Editing a minibinder against a bacterial Sel1 repeat protein

The surface this binder covers, on a bacterial Sel1 repeat family protein, combines a tyrosine-bearing loop with helices that present lysines alongside nonpolar side chains. The 86-residue binder meets it with two helices, two short strands and the adjoining loops. All structures and binding effects described here are computed, not measured.

Target sequence: MTKKLLCFVFLTVSIFANAQNRYDTPANATFTNTYVPMTHEEMMLRAAAEVYREKRAREDFDKYSRTAYEYLQKKQIGYFTSYANAALSTGYYNSQLYYNLGISYYLSGQKRKGKKFLKKALKKGFLEANRALFAIKKKEILSYSWFIY

Starting binder: SEEEEEMEESLEMEELLEELLEELAEFMEEEQAASAAEQSGSSSSSSYMYQDPDGRAAYRKGSRADREHNLRTLIALIAQLAARLQ

Modelled complex:
């Protein structure tokens, strides 16, 4: 890589670090802005309902993830995959779950889907996924030792 | 040979870096469009991210917390790869 490209990347990272400070402010409106005004009570009830729904989704994500890893420890990849997908269906993820799901699909013969999940894990901050992707490109045989608990 | 493997790894890292720069450019275009459509932020993005018992961050897909995490991850990966290629 040329020094000019490295300088450009460094400048870009510095600019985006300033923009990233704007993203540190907590934000997302959970209610749409409509022309039919809601009462304060309706807004409070909808906010409370969302808090409860999200609490349950997080609890279910934790439950399904734990169950998935219990089956993985028993080397039951099919059950791991089912419960990992159940965890993802709650609407939550973590990058390690994407990584292990990628390994699981790859070992089961679904190699393209496995690589897709490994790339997703990498983009979500699980750097170990890069080593798995590189091993696949070198045509190494993956095994149960590639799972990361 | 060891020299061939190091050269091959360098080429793969350069390709990954270019892909990440393209993704960052696409992300910035989408955020500019989203920012033009959004009002000032709210405080709800922190409720869409939590730490599991093992300390791993979990994110609600599509939330602002997820998008902020994506941006931070892209910047970190680009910086790390650029440093390794020098």
């Amino acid at each position: 890589m040329t020094k000019k490209l490295l300088c450009f990347v460094f400048l870009t990272v510095s600019i985006f670090a300033n923009a990233q400070n704007r993203y540190d402010t907590p934000a997302n409106a959970t209610f749409t802005n409509t022309y039919v005004p809601m009462t304060h009570e309706e807004m409070m009830l909808r906010a409370a309902a969302e808090v409860y729904r999200e609490k349950r989704a997080r609890e279910d994500f934790d439950k399904y993830s734990r169950t998935a890893y219990e089956y993985l420890q028993k080397k039951q990849i099919g059950y791991f995959t089912s419960y990992a997908n159940a965890a993802l269906s709650t609407g939550y993820y973590n990058s390690q779950l994407y990584y292990n799901l990628g390994i699981s699909y790859y070992l089961s013969g679904q190699k393209r889907k496995g690589k897709k999940f490994l790339k997703k894990a990498l983009k979500k901050g699980f750097l170990e996924a890069n080593r798995a992707l590189f091993a696949i490109k070198k045509k190494e045989i993956l095994s149960y030792s590639w799972f990361i608990y | 040979s060891e020299e061939e493997e190091e050269m091959e790894e360098s080429l793969e890292m350069e390709e990954l870096l270019e892909e990440l720069l393209e993704e960052l450019a696409e992300f910035m275009e989408e955020e500019q469009a989203a920012s033009a459509a959004e009002q000032s932020g709210s405080s709800s993005s922190s409720s869409y991210m939590y730490q599991d018992p093992d300390g791993r961050a979990a994110y609600r897909k599509g939330s602002r917390a997820d998008r902020e995490h994506n941006l931070r991850t892209l910047i970190a990966l680009i910086a790390q790869l650029a440093a390794r290629l020098q």

Each variant is made from the baseline, the best design so far, and compared with it.

Problem: S43A/S44N replaces two binder loop serines that have no lasting contact with the target. What follows?

Solution: Predicted binding is essentially unchanged. The binder shifts, but neither new residue finds a partner.

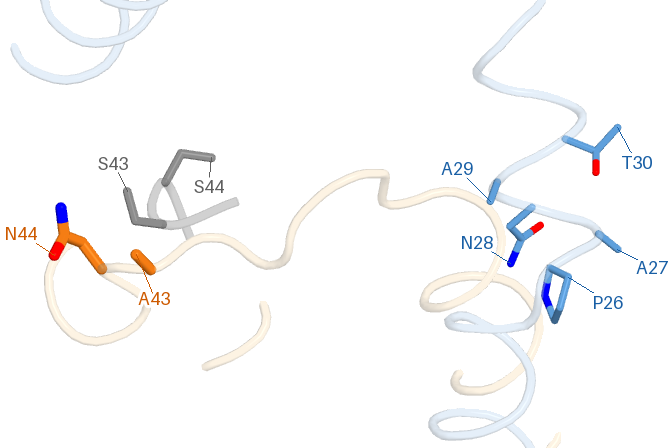
S43A/S44N near target Pro26 to Thr30, with old side chains gray, new ones orange and target residues blue. Here and below, any dashes link polar atoms that lie close in one sampled model; the text counts only contacts that most of the models share.

Problem: In the binder's second helix, Leu71 rests against target Tyr23, while Arg72 has no steady partner. How does L71Y/R72K fare?

Solution: It is level by the score, and the baseline stays. The new tyrosine touches target Gln20 and hydrogen-bonds to the backbone of target Phe16, and the binder's first helix gains contacts too. A variant can add contacts without a predicted benefit.

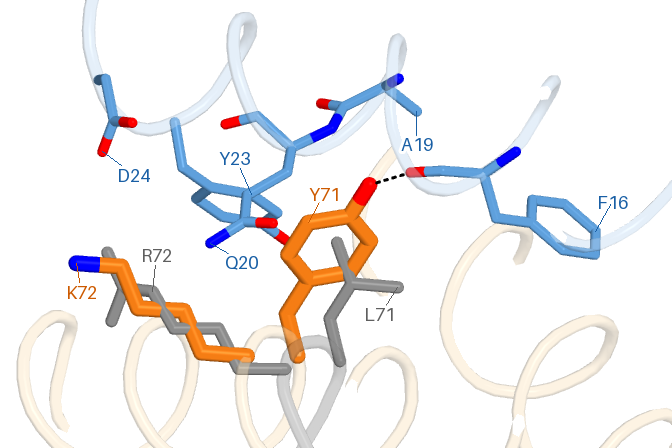
L71Y/R72K with target Phe16, Gln20 and Tyr23.

Problem: E23H/E68M removes a first-helix salt bridge to target Lys123 and a second-helix glutamate lying against target Tyr23. What is the effect?

Solution: The pair is predicted to be severely damaging, and the binder can no longer be placed reliably. Mostly neutral histidine is a poor substitute in a salt bridge, a plausible cause, though the methionine may contribute.

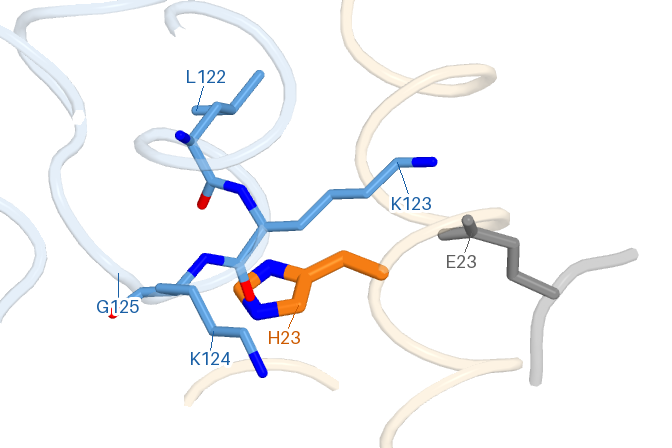
E23H, overlaid on the earlier pose, beside target Leu122 to Gly125.

Problem: Binder Ala58, on the second strand, touches target Phe61, and binder Thr73, on the second helix, touches target Lys123. What does A58V/T73V do?

Solution: It is predicted to boost binding and becomes the baseline. In a shifted pose, binder Val58 reaches target Phe61 and Tyr92, while binder Val73 spans target Lys123, Lys124 and Gly125. Broader nonpolar contact may outweigh the hydrogen bonds lost by binder Ser47 and Tyr48.

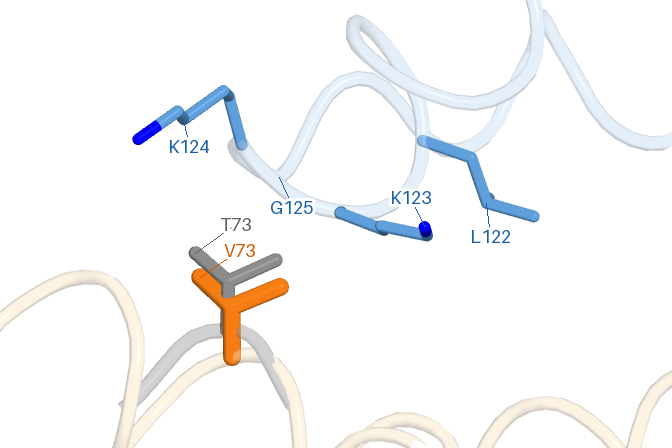
T73V beside target Lys123, Lys124 and Gly125, with the old binder overlaid on the new pose.

Problem: L11E/R60P changes an unengaged first-helix leucine and a loop arginine. That arginine forms a salt bridge with target Glu54, bonds to the backbone of target Gly91 and touches target Tyr92. What happens?

Solution: The edits are predicted to be tolerated but are not kept. Proline retains only the contact with target Tyr92. As the binder moves, its Ser46 meets target Val51, Glu54 and Arg58, perhaps compensating.

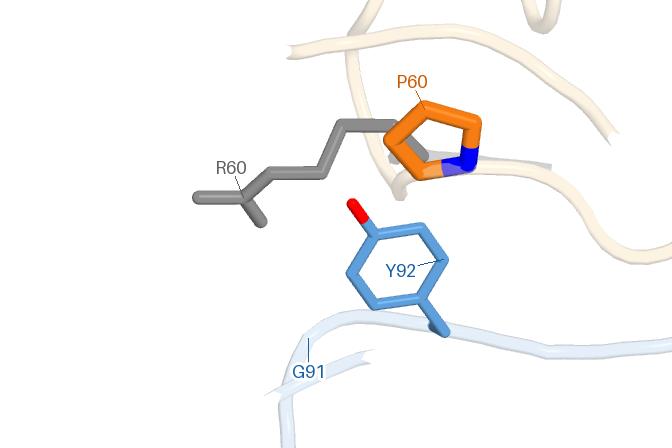
R60P near target Gly91 and Tyr92, with the old binder overlaid on the new pose.

Problem: The binder's loop residue Tyr48 contacts target Arg58 and Tyr92, and its Val73 covers target Lys123 to Gly125. How does Y48G/V73T compare?

Solution: The score hardly moves, so the baseline stands. Glycine gives up the tyrosine's contacts, while threonine, shaped much like valine, still meets target Lys123 and Gly125. Neither replaced side chain seems essential.

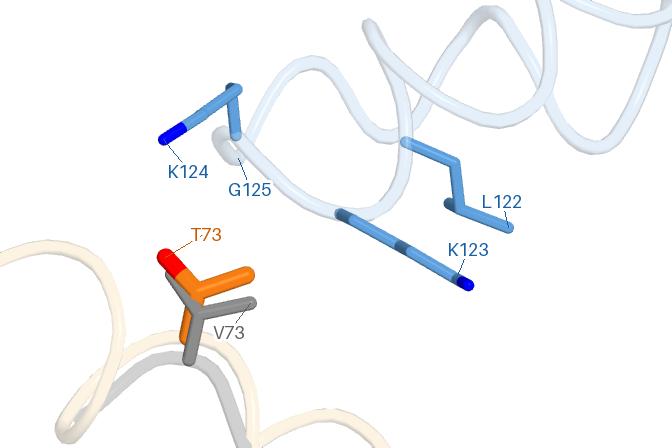
V73T beside target Leu122 to Gly125, with the old binder overlaid on the new pose.

Problem: E29A/Q32A shortens two first-helix side chains that lack stable target contacts. Does it matter?

Solution: The predicted effect is neutral. Binder Tyr48 gains a hydrogen bond to target Glu50, but the alanines remain unengaged and probably just preserve the helix.

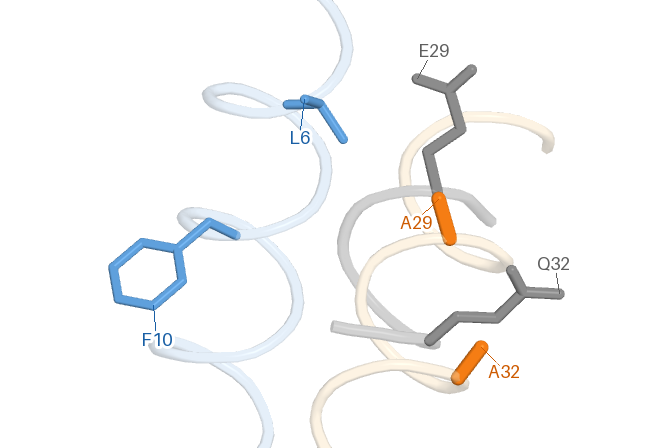
E29A/Q32A with target Leu6 and Phe10.

Problem: E5F/R60S replaces the first-helix glutamate paired with target Lys138 and the loop arginine paired with target Glu54. What results?

Solution: This variant is expected to be a weaker binder. The pose shifts, with phenylalanine against target Phe134 and serine against target Tyr92. These contacts may not repay the loss of both salt bridges, although neither edit can be blamed alone.

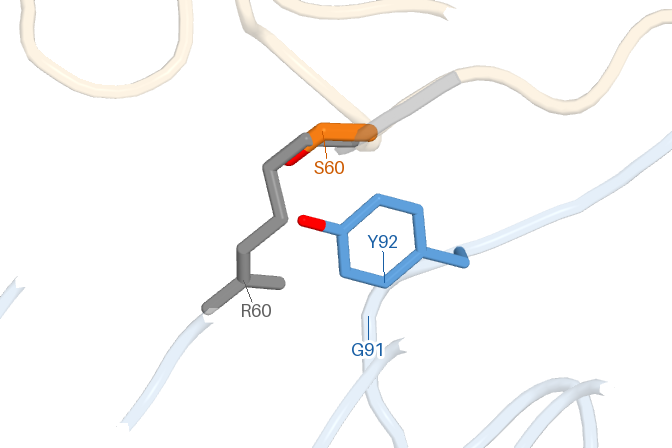
R60S near target Gly91 and Tyr92, with the old binder overlaid on the new pose.

Problem: Binder Glu23 pairs with target Lys123. Binder Lys61, in a loop, lies along target Tyr93 and bonds to the target backbone at Leu88 and Gly91. What comes of E23K/K61Q?

Solution: It is far inferior by the score, with no dependable binding arrangement. Placing a lysine opposite target Lys123 probably turns attraction into repulsion. The earlier variant lacking binder Glu23 fares similarly, though both carry a second edit.

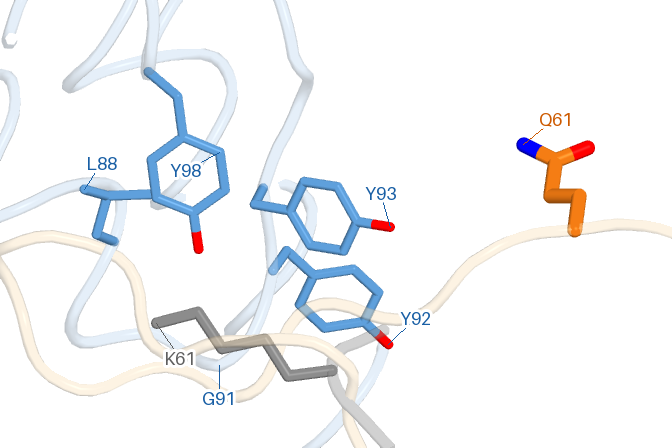
K61Q, overlaid on the earlier pose, with target Leu88, Gly91, Tyr93 and Tyr98.

Problem: R60H/K61W puts rings at neighbouring loop positions that together contact target Glu54, Leu88 and Gly91 to Tyr93. How does the design respond?

Solution: The edits are predicted to diminish binding sharply. Histidine keeps only target Tyr92. Tryptophan holds the backbone pairing with target Gly91 and reaches target Tyr98, Lys120 and Lys124, but the binder is displaced. Accommodating that bulk while losing the salt bridge may be costly.

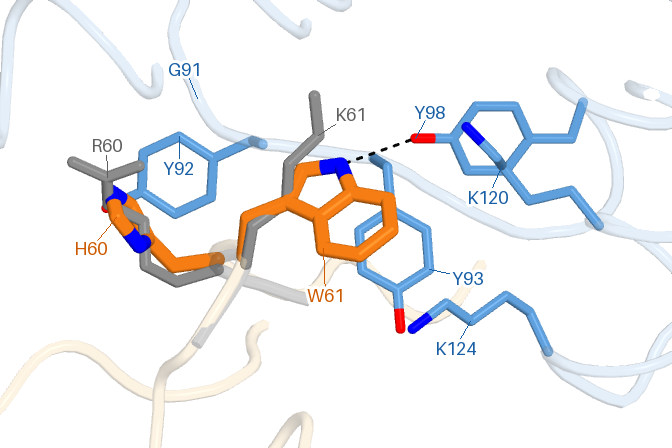
R60H/K61W with target Tyr92, Tyr93, Tyr98, Lys120 and Lys124, the old binder overlaid on the new pose.

Problem: E15D/R60L shortens a first-helix glutamate with no steady partner and exchanges the arginine at target Glu54, Gly91 and Tyr92 for leucine. What is predicted?

Solution: A much weaker binder is expected. The pose changes, leucine touches only target Tyr92, and binder Glu12 loses its salt bridge to target Lys137. Aspartate's poorer fit in helices could add to the lost ion pairs.

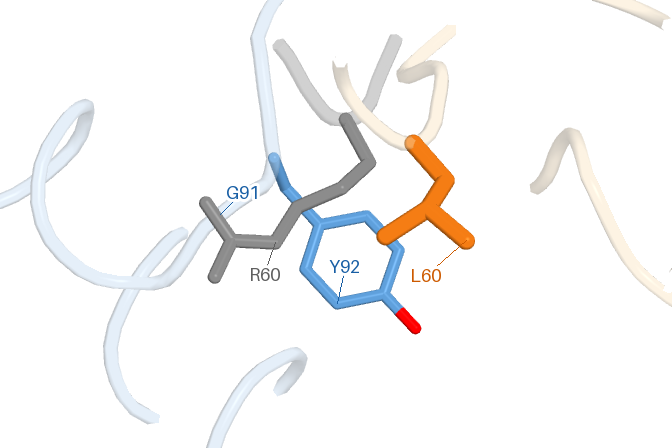
R60L near target Gly91 and Tyr92, with the old binder overlaid on the new pose.

Problem: On the binder's first helix, Glu8 is unengaged, and Glu12 touches target Phe134 while pairing with target Lys137. What does E8L/E12F bring?

Solution: The pair is predicted to be advantageous and is carried forward. Binder Phe12 settles against target Leu133 and Phe134, and binder Leu8 grazes target Phe134 and Lys138. Covering this nonpolar patch is plausibly worth more than a salt bridge that competes with water.

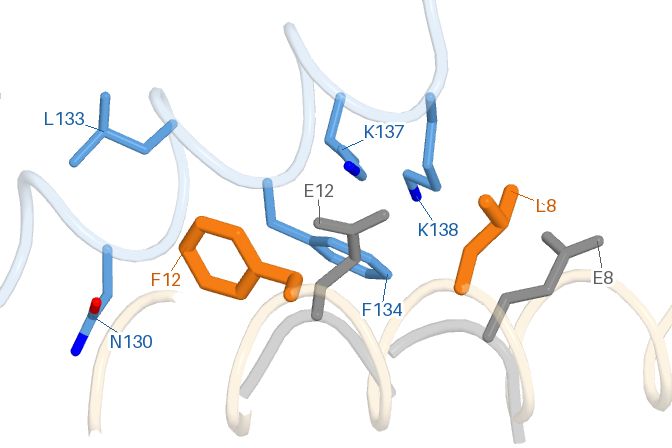
E8L/E12F with target Leu133, Phe134, Lys137 and Lys138.

Problem: P53A/Y59H alters a loop proline that brushes target Asp62 and a loop tyrosine that lies against target Tyr93, bonded backbone to backbone. What changes?

Solution: By the score, very little, and the baseline remains. Histidine preserves both interactions with target Tyr93, probably because it also offers a ring and the hydrogen bond needs only main-chain atoms. Alanine makes no lasting contact.

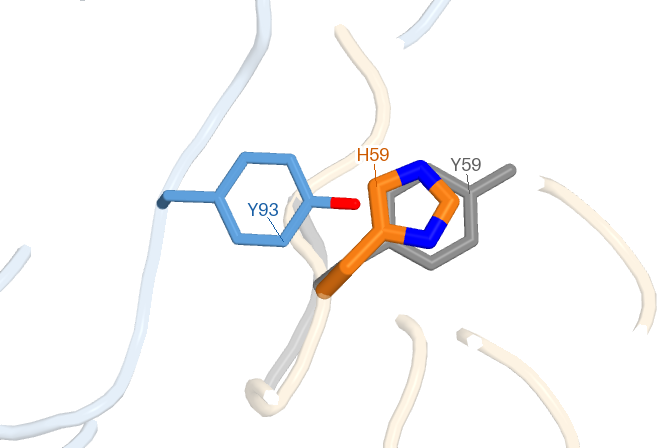
Y59H beside target Tyr93, with the old binder overlaid on the new pose.

Problem: Binder Asp52, on the first strand, skims target Asp62 and Asn94, and binder Arg60 still pairs with target Glu54. How does D52Y/R60L do?

Solution: It is predicted to be tolerated, without replacing the baseline. Tyrosine hydrogen-bonds to target Asp62, and leucine lies against target Gly91 and Tyr92. Replacing an acid near another acid may offset the missing salt bridge, so the effect of R60L seems to depend on its context.

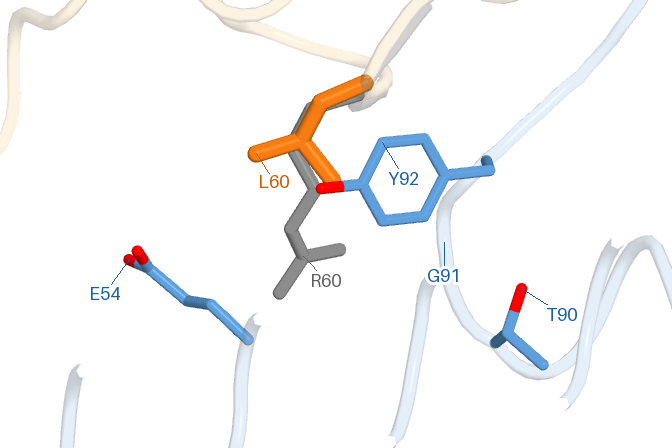
R60L with target Glu54, Thr90, Gly91 and Tyr92.

Problem: On the second strand, R56F/A57T replaces an arginine hydrogen-bonded to target Gln96 and an alanine in light contact with target Tyr93 and Asn94. What is the outcome?

Solution: Expected binding stays about the same. Phenylalanine rests against target Asn94 and Gln96, threonine remains marginal, and binder Asp52 gains a hydrogen bond to target Asn94. The exchange appears roughly even.

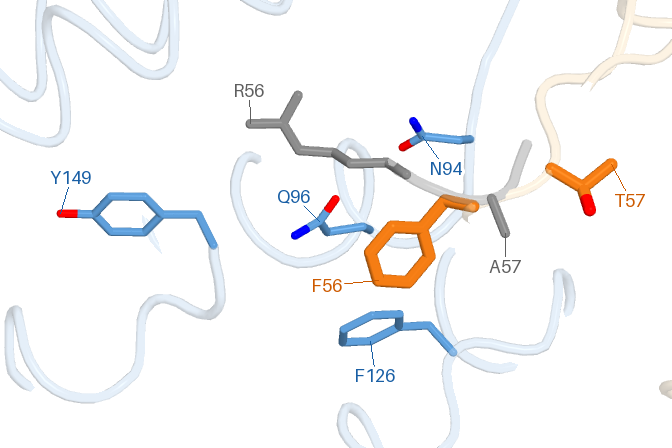
R56F/A57T with target Asn94, Gln96, Phe126 and Tyr149.

Problem: E5V/K61Q removes the glutamate paired with target Lys138 and the lysine bonded to the backbone of target Leu88. Where does it rank?

Solution: It is about equal by the score and is not adopted. Valine just reaches target Phe134, while glutamine keeps the backbone pairing with target Gly91 and bonds to target Tyr98. This tolerance points to E23K as the likelier trouble in E23K/K61Q.

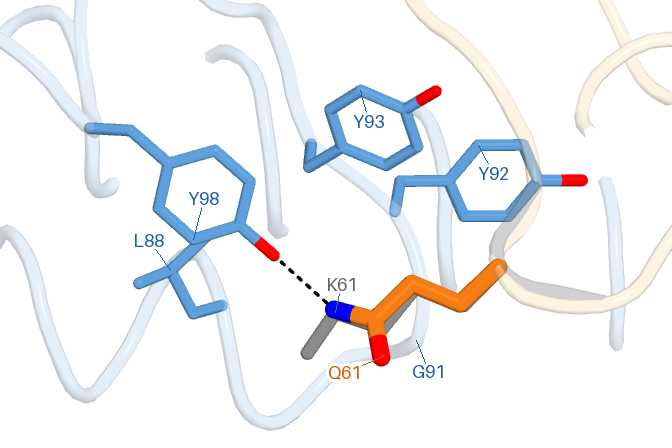
K61Q with target Leu88, Gly91, Tyr93 and Tyr98.

Problem: R60P/N70H replaces the loop arginine paired with target Glu54 and a second-helix asparagine hydrogen-bonded to target Lys124. What do they do together?

Solution: The variant is superior by the score and becomes the baseline. Proline meets target Tyr92, and histidine lies along target Lys123 and Lys124. Binder Ser47 now bonds to target Glu54, and binder Phe12 reaches target Asn130. A stiffer loop and wider lysine coverage may both help; R60P is neutral alongside L11E, but neither edit is tested alone.

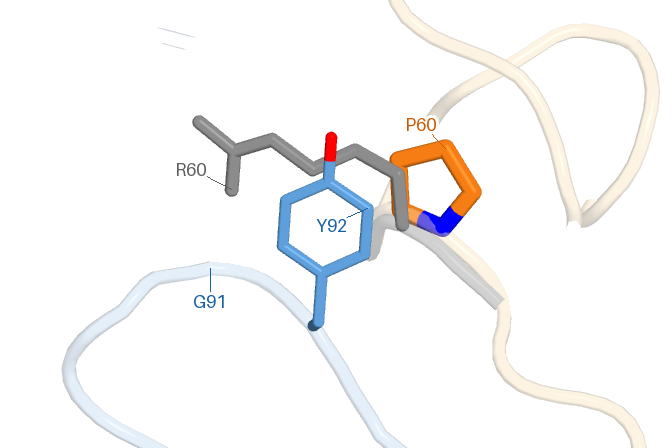
R60P near target Gly91 and Tyr92, with the old binder overlaid on the new pose.

Problem: S35R/K61V changes an unengaged first-helix serine and the loop lysine contacting target Leu88 and Gly91 to Tyr93. What follows?

Solution: No real change in binding is predicted. Arginine finds no partner. Valine loses the bond to target Leu88 but keeps the backbone pairing with target Gly91 and contact with target Tyr93, which apparently suffice.

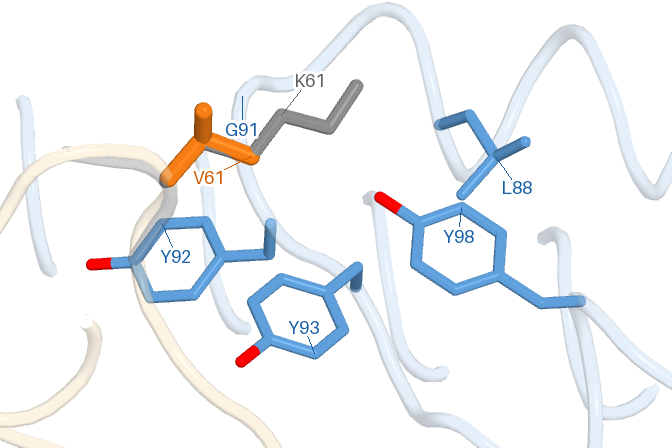
K61V with target Leu88, Gly91, Tyr92 and Tyr93.

Problem: Binder Tyr50, on the first strand, touches target Tyr92 and hydrogen-bonds to target Asp62 and the backbone of target Arg58. Binder Val73 covers target Lys123 to Gly125. How does Y50P/V73Q fare?

Solution: It is predicted to diminish binding and is dropped. Proline loses all the tyrosine's contacts, glutamine misses target Lys123, and the binder shifts, forming new backbone bonds through its Gly55. Losing a well-connected ring is a likely cost, and proline suits strands poorly, though the glutamine may share responsibility.

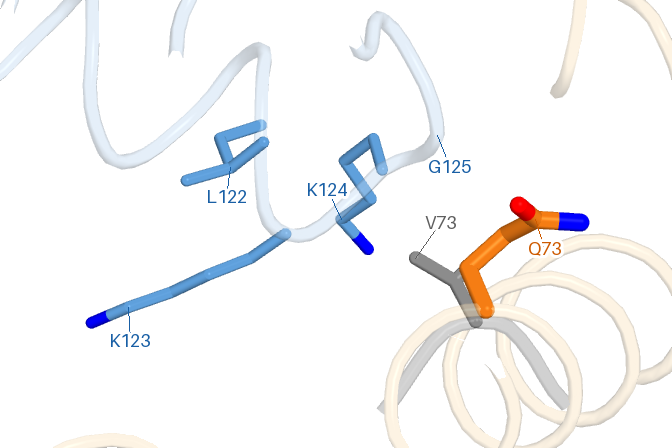
V73Q beside target Leu122 to Gly125.

The best design overall combines A58V/T73V, E8L/E12F and R60P/N70H, and is expected to be a much stronger binder than the start.

Final binder: SEEEEEMLESLFMEELLEELLEELAEFMEEEQAASAAEQSGSSSSSSYMYQDPDGRAVYPKGSRADREHHLRVLIALIAQLAARLQ

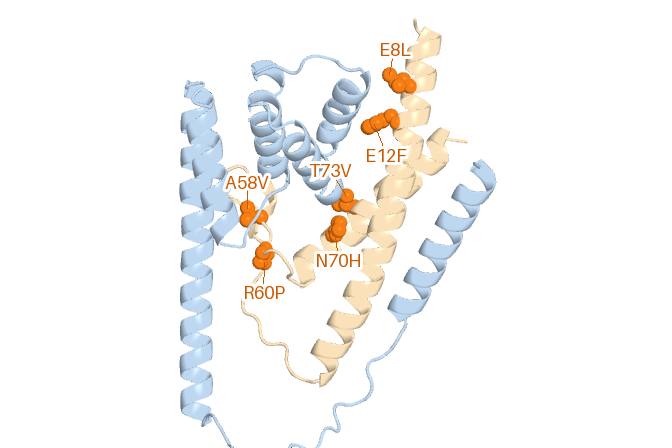
The final complex, with the target pale blue, the binder pale orange and side chains that differ from the start as orange spheres.

The predictions favor nonpolar side chains at binder positions 8 and 12, against the target helix bearing Leu133, Phe134, Lys137 and Lys138. Around target Lys123 and Lys124, they favor acidic partners, binder Glu23 and Asp66, together with side chains that lie along the lysines, such as binder His70 and Val73. At target Phe61, Asp62 and Tyr92, the preferred design offers a hydrogen-bonding aromatic at binder position 50 and a compact nonpolar residue at 58.

Binder positions 59 and 61 hold the target loop through their backbones and accept some side-chain variety. Position 60 can take proline, though replacing its arginine gives mixed results depending on the accompanying edit. The changes to avoid, each inferred from paired edits, are removing the negative charge at binder position 23, putting proline at 50, introducing tryptophan at 61 and, less certainly, placing aspartate at 15 or phenylalanine at 5.